Designing a nanobody against an ABM domain-containing protein

The target is an ABM domain-containing protein: MAYSLVVRFTARDAAAAAAFDHLAAETLEGIKASEPGTLVYVSHTPVDEPTVRVFYELYEDREAFLQHEEQPHVKRFLTERGQHLIQTEVTFLDEVVGKRPSSARER

The starting nanobody, numbered sequentially rather than by an antibody scheme: EVQLVESGGGLVKPGGSLRLSCAASGFTFSKHAMFWFRQAPGKEREFVSAISKNGITLYADSVKGRFTISRDNAKNSLYLQMNSLRAEDTAVYYCVTIDGGYLSPNVYWGQGTLVTVSS

Backbone model:
């Protein structure tokens, strides 16, 4: 069963938001290289909220999410992100209906 | 109480080597990712290296090929082998671990050990 969440990050100011984006980009390199079970990992800026980032994350299943949390690039992200942020809000999601990516091998 | 105590810092010539150690207590060391961070005078703390509970390593680009992180779970110890040291490696080096997940990560820092690379 797919596992998904949304995370809203509020950075202190524009400079902190840029530093946060750089850290997230380095983390994403590790995700792309080592996490086939991470199906979607995308940072968004809500329209007209330049110091906010909304991440949508979709994992193949709960085990894939647990594997993601254990990666050194993710642990580094968790260790460093707080210096840039004034608020973090996590919402875990249950799928009701949708069209979403699946593993290429399952097609 | 989580305790992280670094040692092995000192004065070394450019091109030299040092090995840092971190003695950990107050948590189940074998179940935690471990980190080295450093802070040069007047600069922000920066990531140096990480090792996962399963031994998967990560390095900052500036230290790749020169530094090696390792852990000994039987001794509750983290290590950093630093080779080919440069003046820009001069910093206080910190042993770091993290507890908790996405909701509320808690980050624990040691007191640091000073490494000075100087002629």
């Amino acid at each position: 069963m797919a596992y998904s969440l949304v995370v809203r990050f509020t950075a202190r100011d524009a400079a902190a938001a840029a530093a946060f984006d750089h850290l997230a980009a380095e983390t994403l390199e590790g995700i792309k290289a080592s996490e086939p079970g991470t199906l979607v990992y995308v940072s968004h800026t809500p329209v007209d909220e330049p110091t906010v980032r909304v991440f949508y994350e979709l994992y193949e299943d709960r085990e894939a999410f647990l594997q993601h949390e254990e990666q050194p690039h993710v642990k580094r992200f968790l260790t460093e992100r707080g210096q840039h942020l004034i608020q973090t809000e996590v919402t875990f999601l249950d799928e009701v209906v949708g069209k979403r990516p699946s593993s290429a091998r399952e097609r | 109480e989580v305790q992280l105590v670094e040692s092995g810092g000192g004065l070394v010539k450019p091109g030299g080597s040092l090995r840092l150690s971190c003695a950990a207590s107050g948590f189940t060391f074998s179940k935690h990712a471990m980190f080295w961070f450093r802070q040069a005078p007047g600069k922000e703390r920066e990531f140096v290296s990480a090792i996962s509970k399963n031994g998967i390593t990560l390095y900052a680009d500036s230290v790749k090929g020169r530094f090696t992180i390792s852990r000994d779970n039987a001794k509750n110890s983290l290590y950093l082998q630093m080779n080919s040291l440069r003046a820009e490696d001069t910093a206080v080096y910190y042993c770091v671990t993290i507890d908790g997940g996405y909701l509320s990560p808690n980050v624990y820092w040691g007191q640091g050990t000073l490494v000075t690379v100087s002629s």

All structures and outcomes here come from comparing computed predictions, not from measurements.

Problem: The first variant carries V96W, I98N, Y102N and V107T, all in the binder's CDR3. V96 grazes target T79, I98 meets target L78, and V107 rests on target T79. Y102 contacts target L5, V7, E69 and L78, hydrogen-bonds to E57 and H68, and bonds through its backbone to R81. How does the variant compare with the start?

Solution: It is expected to be a much weaker binder, so the start remains the running best. No reliable complex emerges. Lost nonpolar contact is a plausible cause, though no single mutation can be blamed.

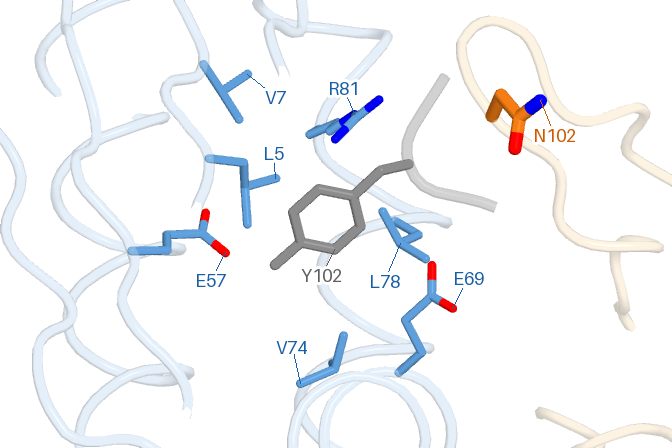
Y102N overlaid on the earlier pose, with the old side chain gray, the new one orange, and target L5, V7, E57, E69, V74, L78 and R81 blue. Only one of the repeated predictions is pictured each time, with dashes for its possible hydrogen bonds; the text follows the consensus of the predictions, so the two can differ.

Problem: Binder A33 in CDR1 touches target K75, and L58 in CDR2 covers target P72 and H73. In CDR3, I98 meets target L78, while P105 skims target L78 and R81. What follows from A33S, L58Y, I98D and P105D?

Solution: A far weaker binder is predicted, with no dependable placement on the target. Putting a charge beside the nonpolar target L78 may be costly, but the four effects cannot be separated.

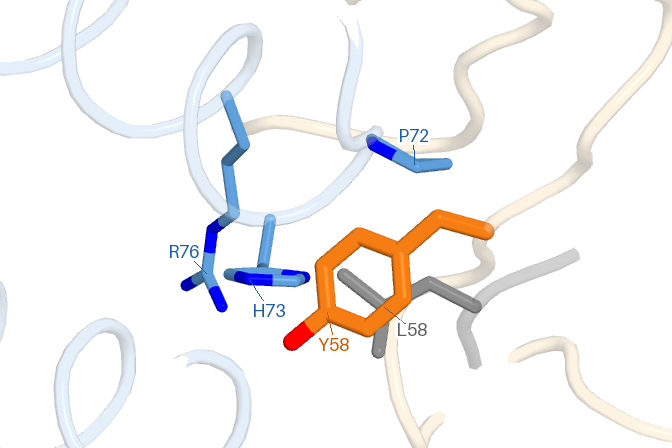
L58Y beside target P72, H73 and R76.

Problem: L103V shortens a CDR3 side chain that rests on V90, in a target strand. What is its effect?

Solution: This variant is expected to be a stronger binder and becomes the running best. V103 touches both V90 and F92 of the target, and its compact shape may fit this hydrophobic patch better.

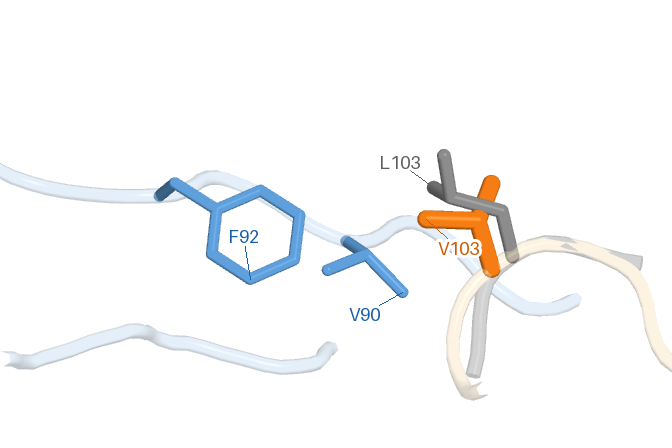
L103V with target V90 and F92.

Problem: In the running best, binder I98 lies against L78 and T79 on a target helix. How does I98H fare?

Solution: The prediction is a much weaker binder whose position is uncertain. A flat, polar ring probably substitutes poorly for an aliphatic side chain against target L78.

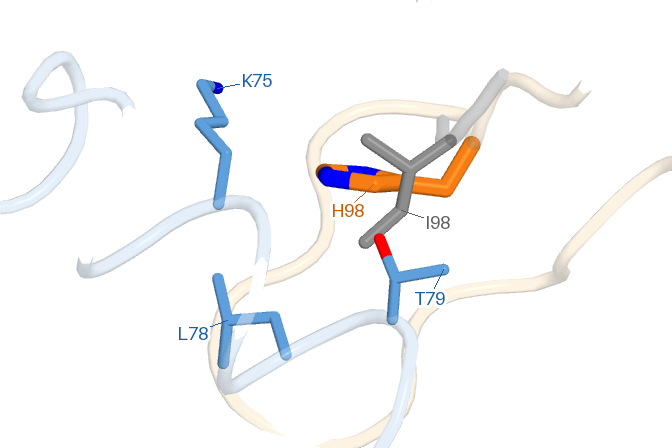
I98H near target K75, L78 and T79.

Problem: A variant combines A33D, I56V, L58H and Y102L. A33 touches target K75, I56 and L58 share target P72, and Y102 hydrogen-bonds to target E57 and H68. What happens?

Solution: Expect a far weaker binder. D33 gains a salt bridge to target K75, but V56 loses steady contact and H58 only brushes target P72. L102 reaches target F65 and V90 yet cannot make side-chain hydrogen bonds. Together these losses probably outweigh the new contacts.

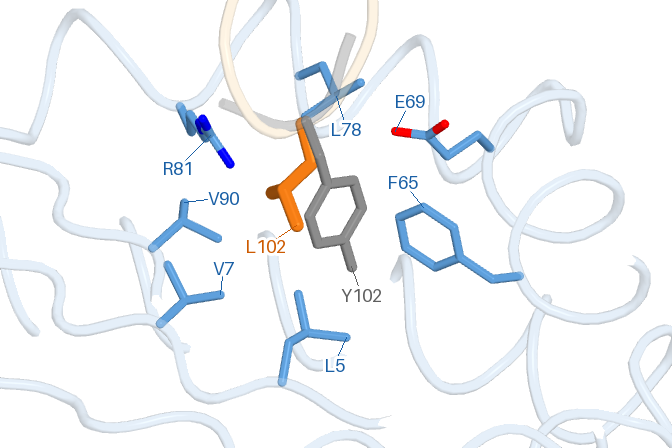
Y102L among target L5, V7, F65, E69, L78, R81 and V90.

Problem: K53, in the binder's CDR2, forms a salt bridge with target E70. What does K53H do?

Solution: Predicted binding is about the same, and the running best keeps lysine. H53 hydrogen-bonds to target E70, so one polar interaction seems to stand in for another.

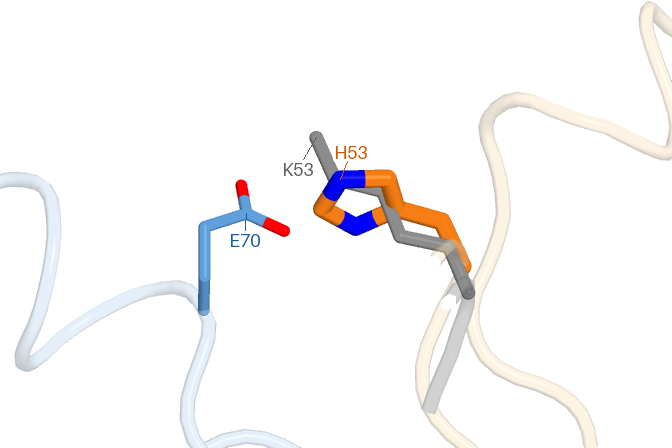
K53H and target E70.

Problem: Neighbouring binder residue S52 makes only glancing contact with target E70 and P72. How does S52K compare?

Solution: It is expected to be a much weaker binder, and it cannot be placed reliably. Although target E70 offers an opposite charge, there may be too little room here for a long side chain.

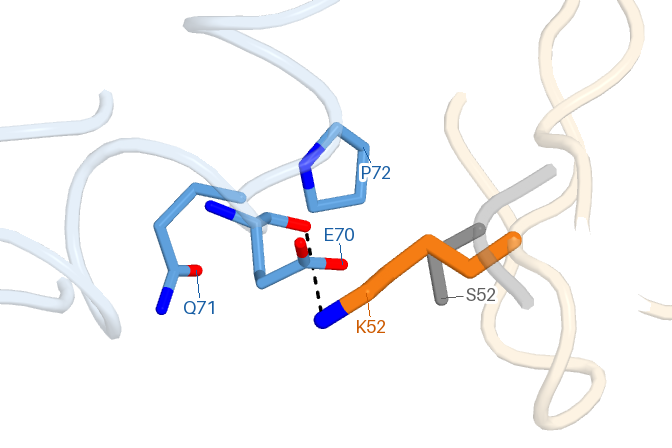
S52K near target E70, Q71 and P72.

Problem: D99E lengthens an acidic CDR3 side chain that has no consistent contact with the target. What is the result?

Solution: A stronger binder is predicted, and D99E joins L103V in the running best. E99 also lacks a steady target partner, so the contacts do not explain the gain.

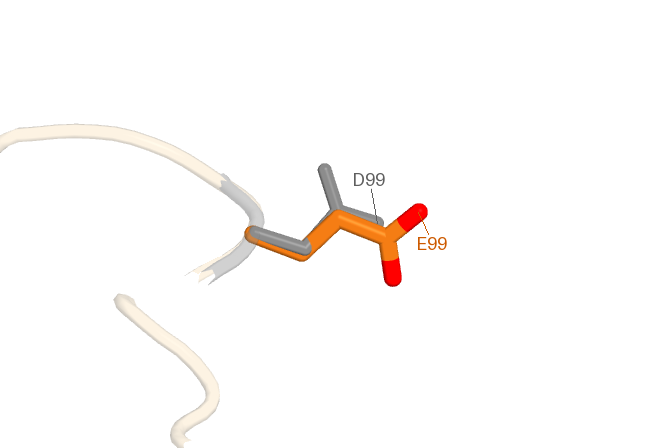
D99E, with no target residue near enough to draw.

Problem: G101 in CDR3 lightly touches target E69 and L78. What comes of G101L?

Solution: The variant is modelled as a far weaker binder. L101 finds no lasting contact, while binder Y102 loses its packing against target V7 and E57 and its hydrogen bond to H68. Glycine probably permits the loop shape that seats the tyrosine.

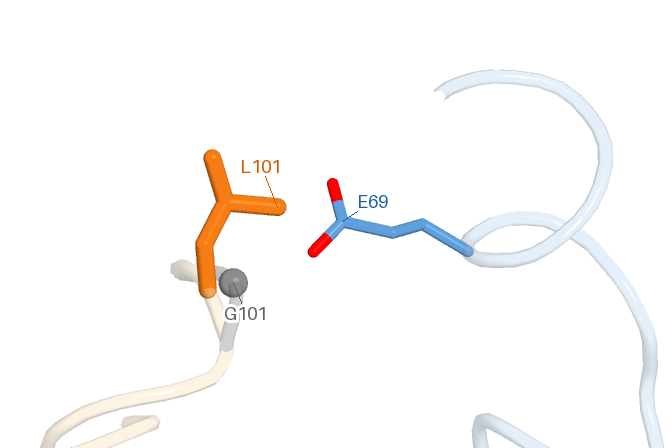
G101L beside target E69.

Problem: Consider A33I, F35D, I56E and Y102R. A33 and F35 share target K75, F35 also covers target R76, I56 meets target P72, and Y102 fills the target site around E57 and H68. How does the combination fare?

Solution: A much weaker binder is expected. I33 adds contact with target P72, and R102 forms salt bridges with target E57 and E69. However, D35 merely grazes target T79, and E56 hardly reaches target P72. Replacing two hydrophobic contacts with acids may be the main cost.

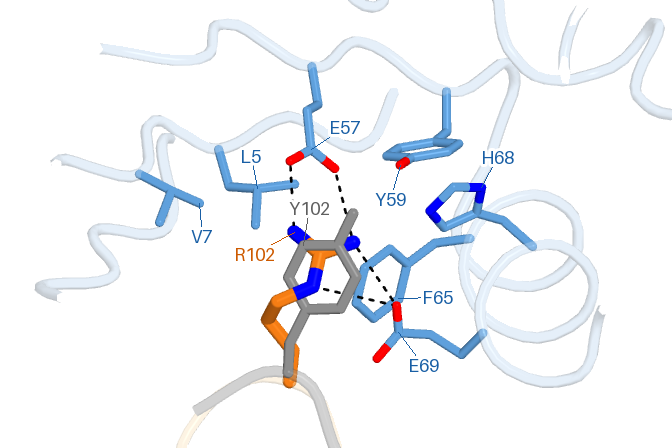
Y102R among target L5, V7, E57, Y59, F65, H68 and E69.

Problem: V107G removes a CDR3 side chain that leans on target T79. What is the outcome?

Solution: This is predicted to be a far weaker binder, without a trustworthy bound structure. Glycine gives up the valine's nonpolar surface and may also leave the loop too flexible.

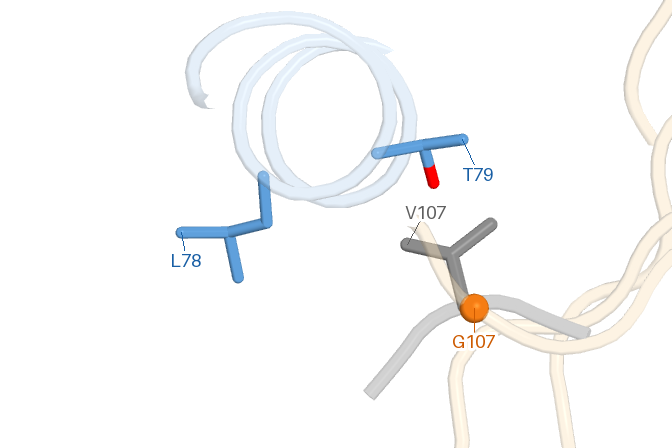
V107G overlaid on the earlier pose, with target L78 and T79.

Problem: A variant pairs A50I and T57I in CDR2 with P105N and N106T in CDR3. A50 just reaches target P72, P105 rests against target L78 and R81, and T57 and N106 have no steady target partners. How does it compare?

Solution: It is expected to be a stronger binder, and all four mutations enter the running best. I50 sits against target P72 and K75, N105 makes only light contact, and I57 and T106 make none consistently. Better filling at position 50 is a plausible explanation, but that mutation is not tested alone.

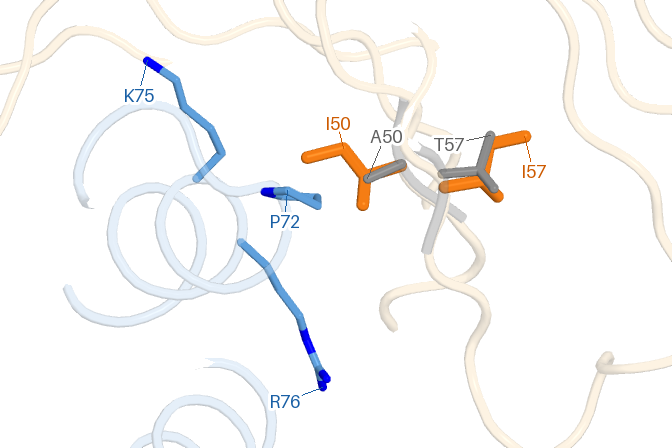
A50I and T57I with target P72, K75 and R76.

Problem: H32 in CDR1 has no regular contact with the target. What does H32F do?

Solution: A comparable binder is predicted, so the mutation is not kept. F32 does not engage the target either, which probably explains the indifference.

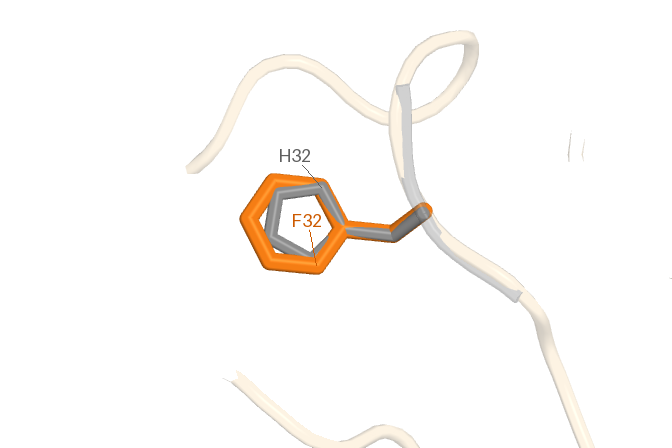
H32F, with no target residue within drawing range.

Problem: Binder K53 pairs with target E70, L58 covers target P72 and H73, I98 meets target L78 and T79, and G101 skims target E69, L78 and R81. What follows from K53R, L58E, I98L and G101S?

Solution: The expected result is a weaker binder. R53 lacks the salt bridge, E58 loses target H73, and L98 trades target T79 for K75. Binder Y102 also slips off target V7. Several small losses may be adding up.

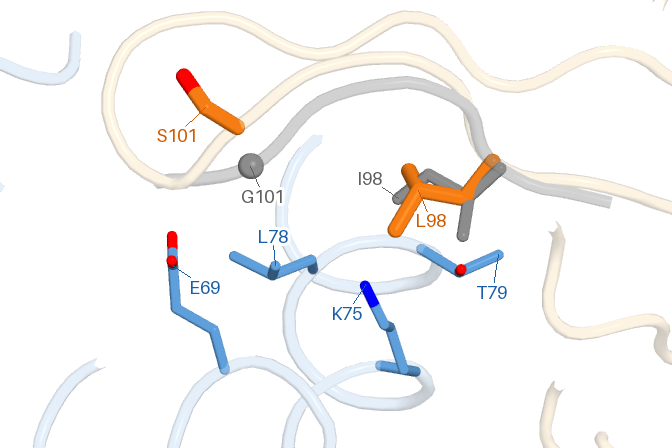
I98L and G101S near target E69, K75, L78 and T79.

Problem: Binder Y102 contacts target L5, V7, F65 and E69 and hydrogen-bonds to E57 and H68. What does Y102R do on its own?

Solution: An equally strong binder, or nearly so, is predicted, and tyrosine stays. R102 keeps the hydrogen bond to target H68 and forms salt bridges with E57 and E69, perhaps offset by repulsion from target R81. This suggests that the earlier combination containing Y102R suffers mainly from its other mutations.

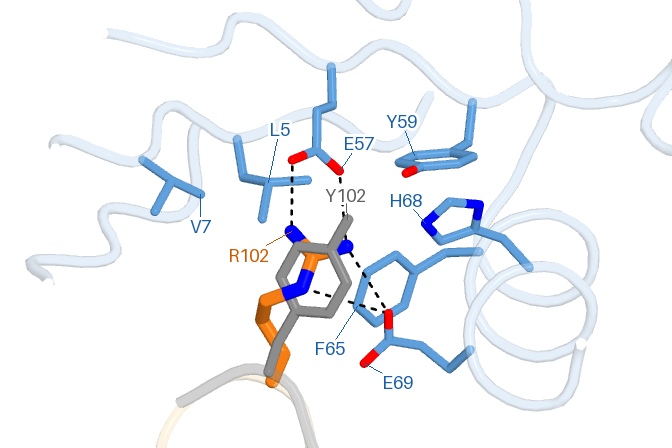
Y102R with target L5, V7, E57, Y59, F65, H68 and E69.

Problem: I50A, I57T and V103L restore starting residues, and N105D adds an acid. I50 touches target P72 and K75, I57 has no steady partner, V103 meets target V90 and F92, and N105 brushes target L78 and R81. What happens?

Solution: The variant is expected to be a much weaker binder. D105 gains a salt bridge to target R81 and L103 retains both strand contacts, but A50 scarcely reaches target P72. Lost packing at position 50 may contribute, although the mutations cannot be judged separately.

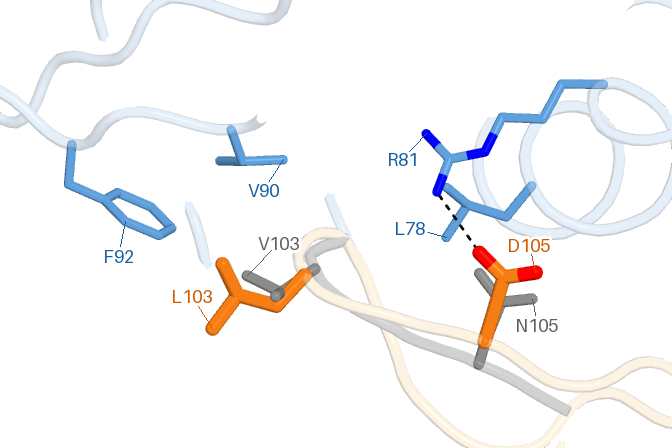
V103L and N105D with target L78, R81, V90 and F92.

Problem: Y102K replaces the binder tyrosine that hydrogen-bonds to target E57 and H68 and lies against L5, V7, F65 and E69. How does it fare?

Solution: A far weaker binder is predicted, with no credible docking arrangement. Since arginine is tolerated, positive charge alone seems insufficient. Tyrosine and arginine both offer a flat group that can pack and hydrogen-bond, which lysine lacks.

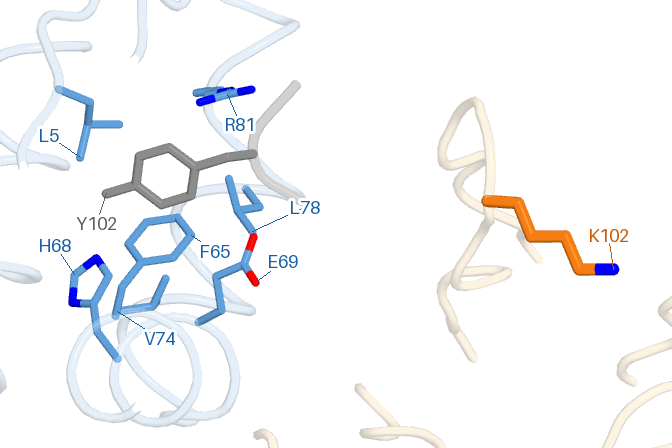
Y102K overlaid on the earlier pose, with target L5, F65, H68, E69, V74, L78 and R81.

Problem: Binder A33 sits against target K75. What is the effect of A33D alone?

Solution: It is expected to give a weaker binder. D33 forms a salt bridge with target K75 but also lies near the acidic target E70. Repulsion, along with the cost of stripping water from the carboxylate, may exceed the gain.

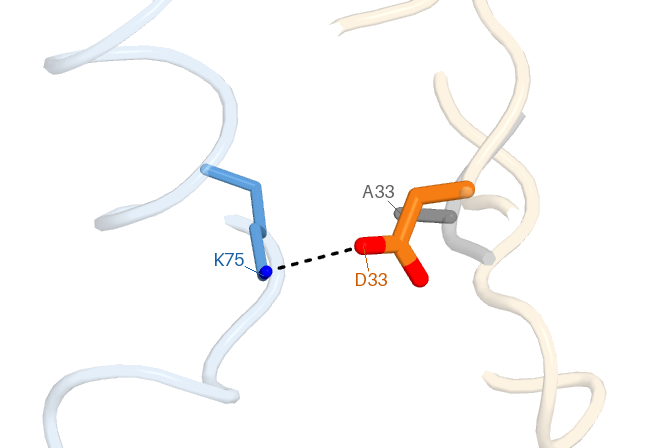
A33D beside target K75.

Problem: G100 in CDR3 makes faint contact with target K75. What comes of G100L?

Solution: The prediction is a much weaker binder with no well-defined complex. Leucine may crowd the target helix or prevent a backbone turn that glycine allows.

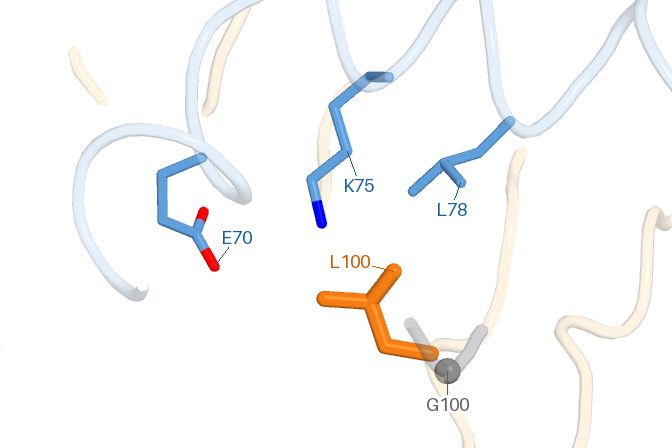
G100L overlaid on the earlier pose, with target E70, K75 and L78.

The overall best design carries A50I, T57I, D99E, L103V, P105N and N106T. It is expected to be a much stronger binder than the start, and its interface is predicted with confidence.

Its sequence is: EVQLVESGGGLVKPGGSLRLSCAASGFTFSKHAMFWFRQAPGKEREFVSIISKNGIILYADSVKGRFTISRDNAKNSLYLQMNSLRAEDTAVYYCVTIEGGYVSNTVYWGQGTLVTVSS

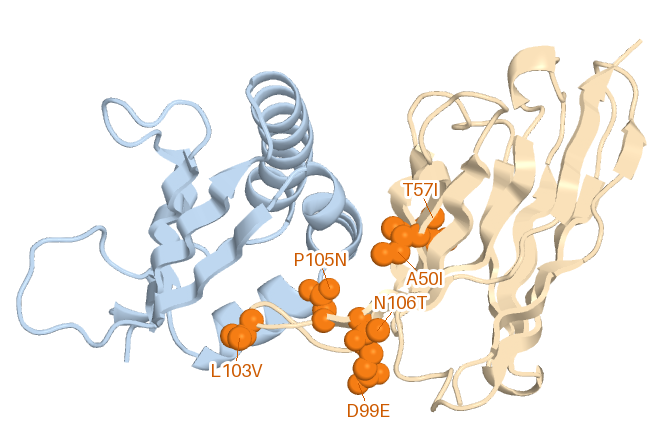
The whole final complex, with the target pale blue, the binder pale orange, and side chains that differ from the start as orange spheres.

The predictions favor a binder that covers the target's helical stretch from P72 to E80 with nonpolar side chains. Binder F35, F37 and F47 supply aromatic surface, while A33, I50, I56, L58, I98 and V107 supply aliphatic contact. Single mutations support keeping A33, I98 and V107, whereas the case for the others rests on contacts or combined changes. At binder position 53, either lysine or histidine serves as a polar partner for target E70.

In CDR3, the predictions favor a large, flat, hydrogen-bonding side chain at 102, tyrosine or arginine, reaching toward target E57 and H68. They also favor valine at 103 against target V90 and F92, and glutamate at 99 for reasons the contacts leave open.

They argue against bulk at binder S52, G100 and G101, lysine at 102, and polar or acidic replacements in the nonpolar face. A new salt bridge is not sufficient reason to keep a mutation, since none of the variants that gain one is predicted to be a stronger binder.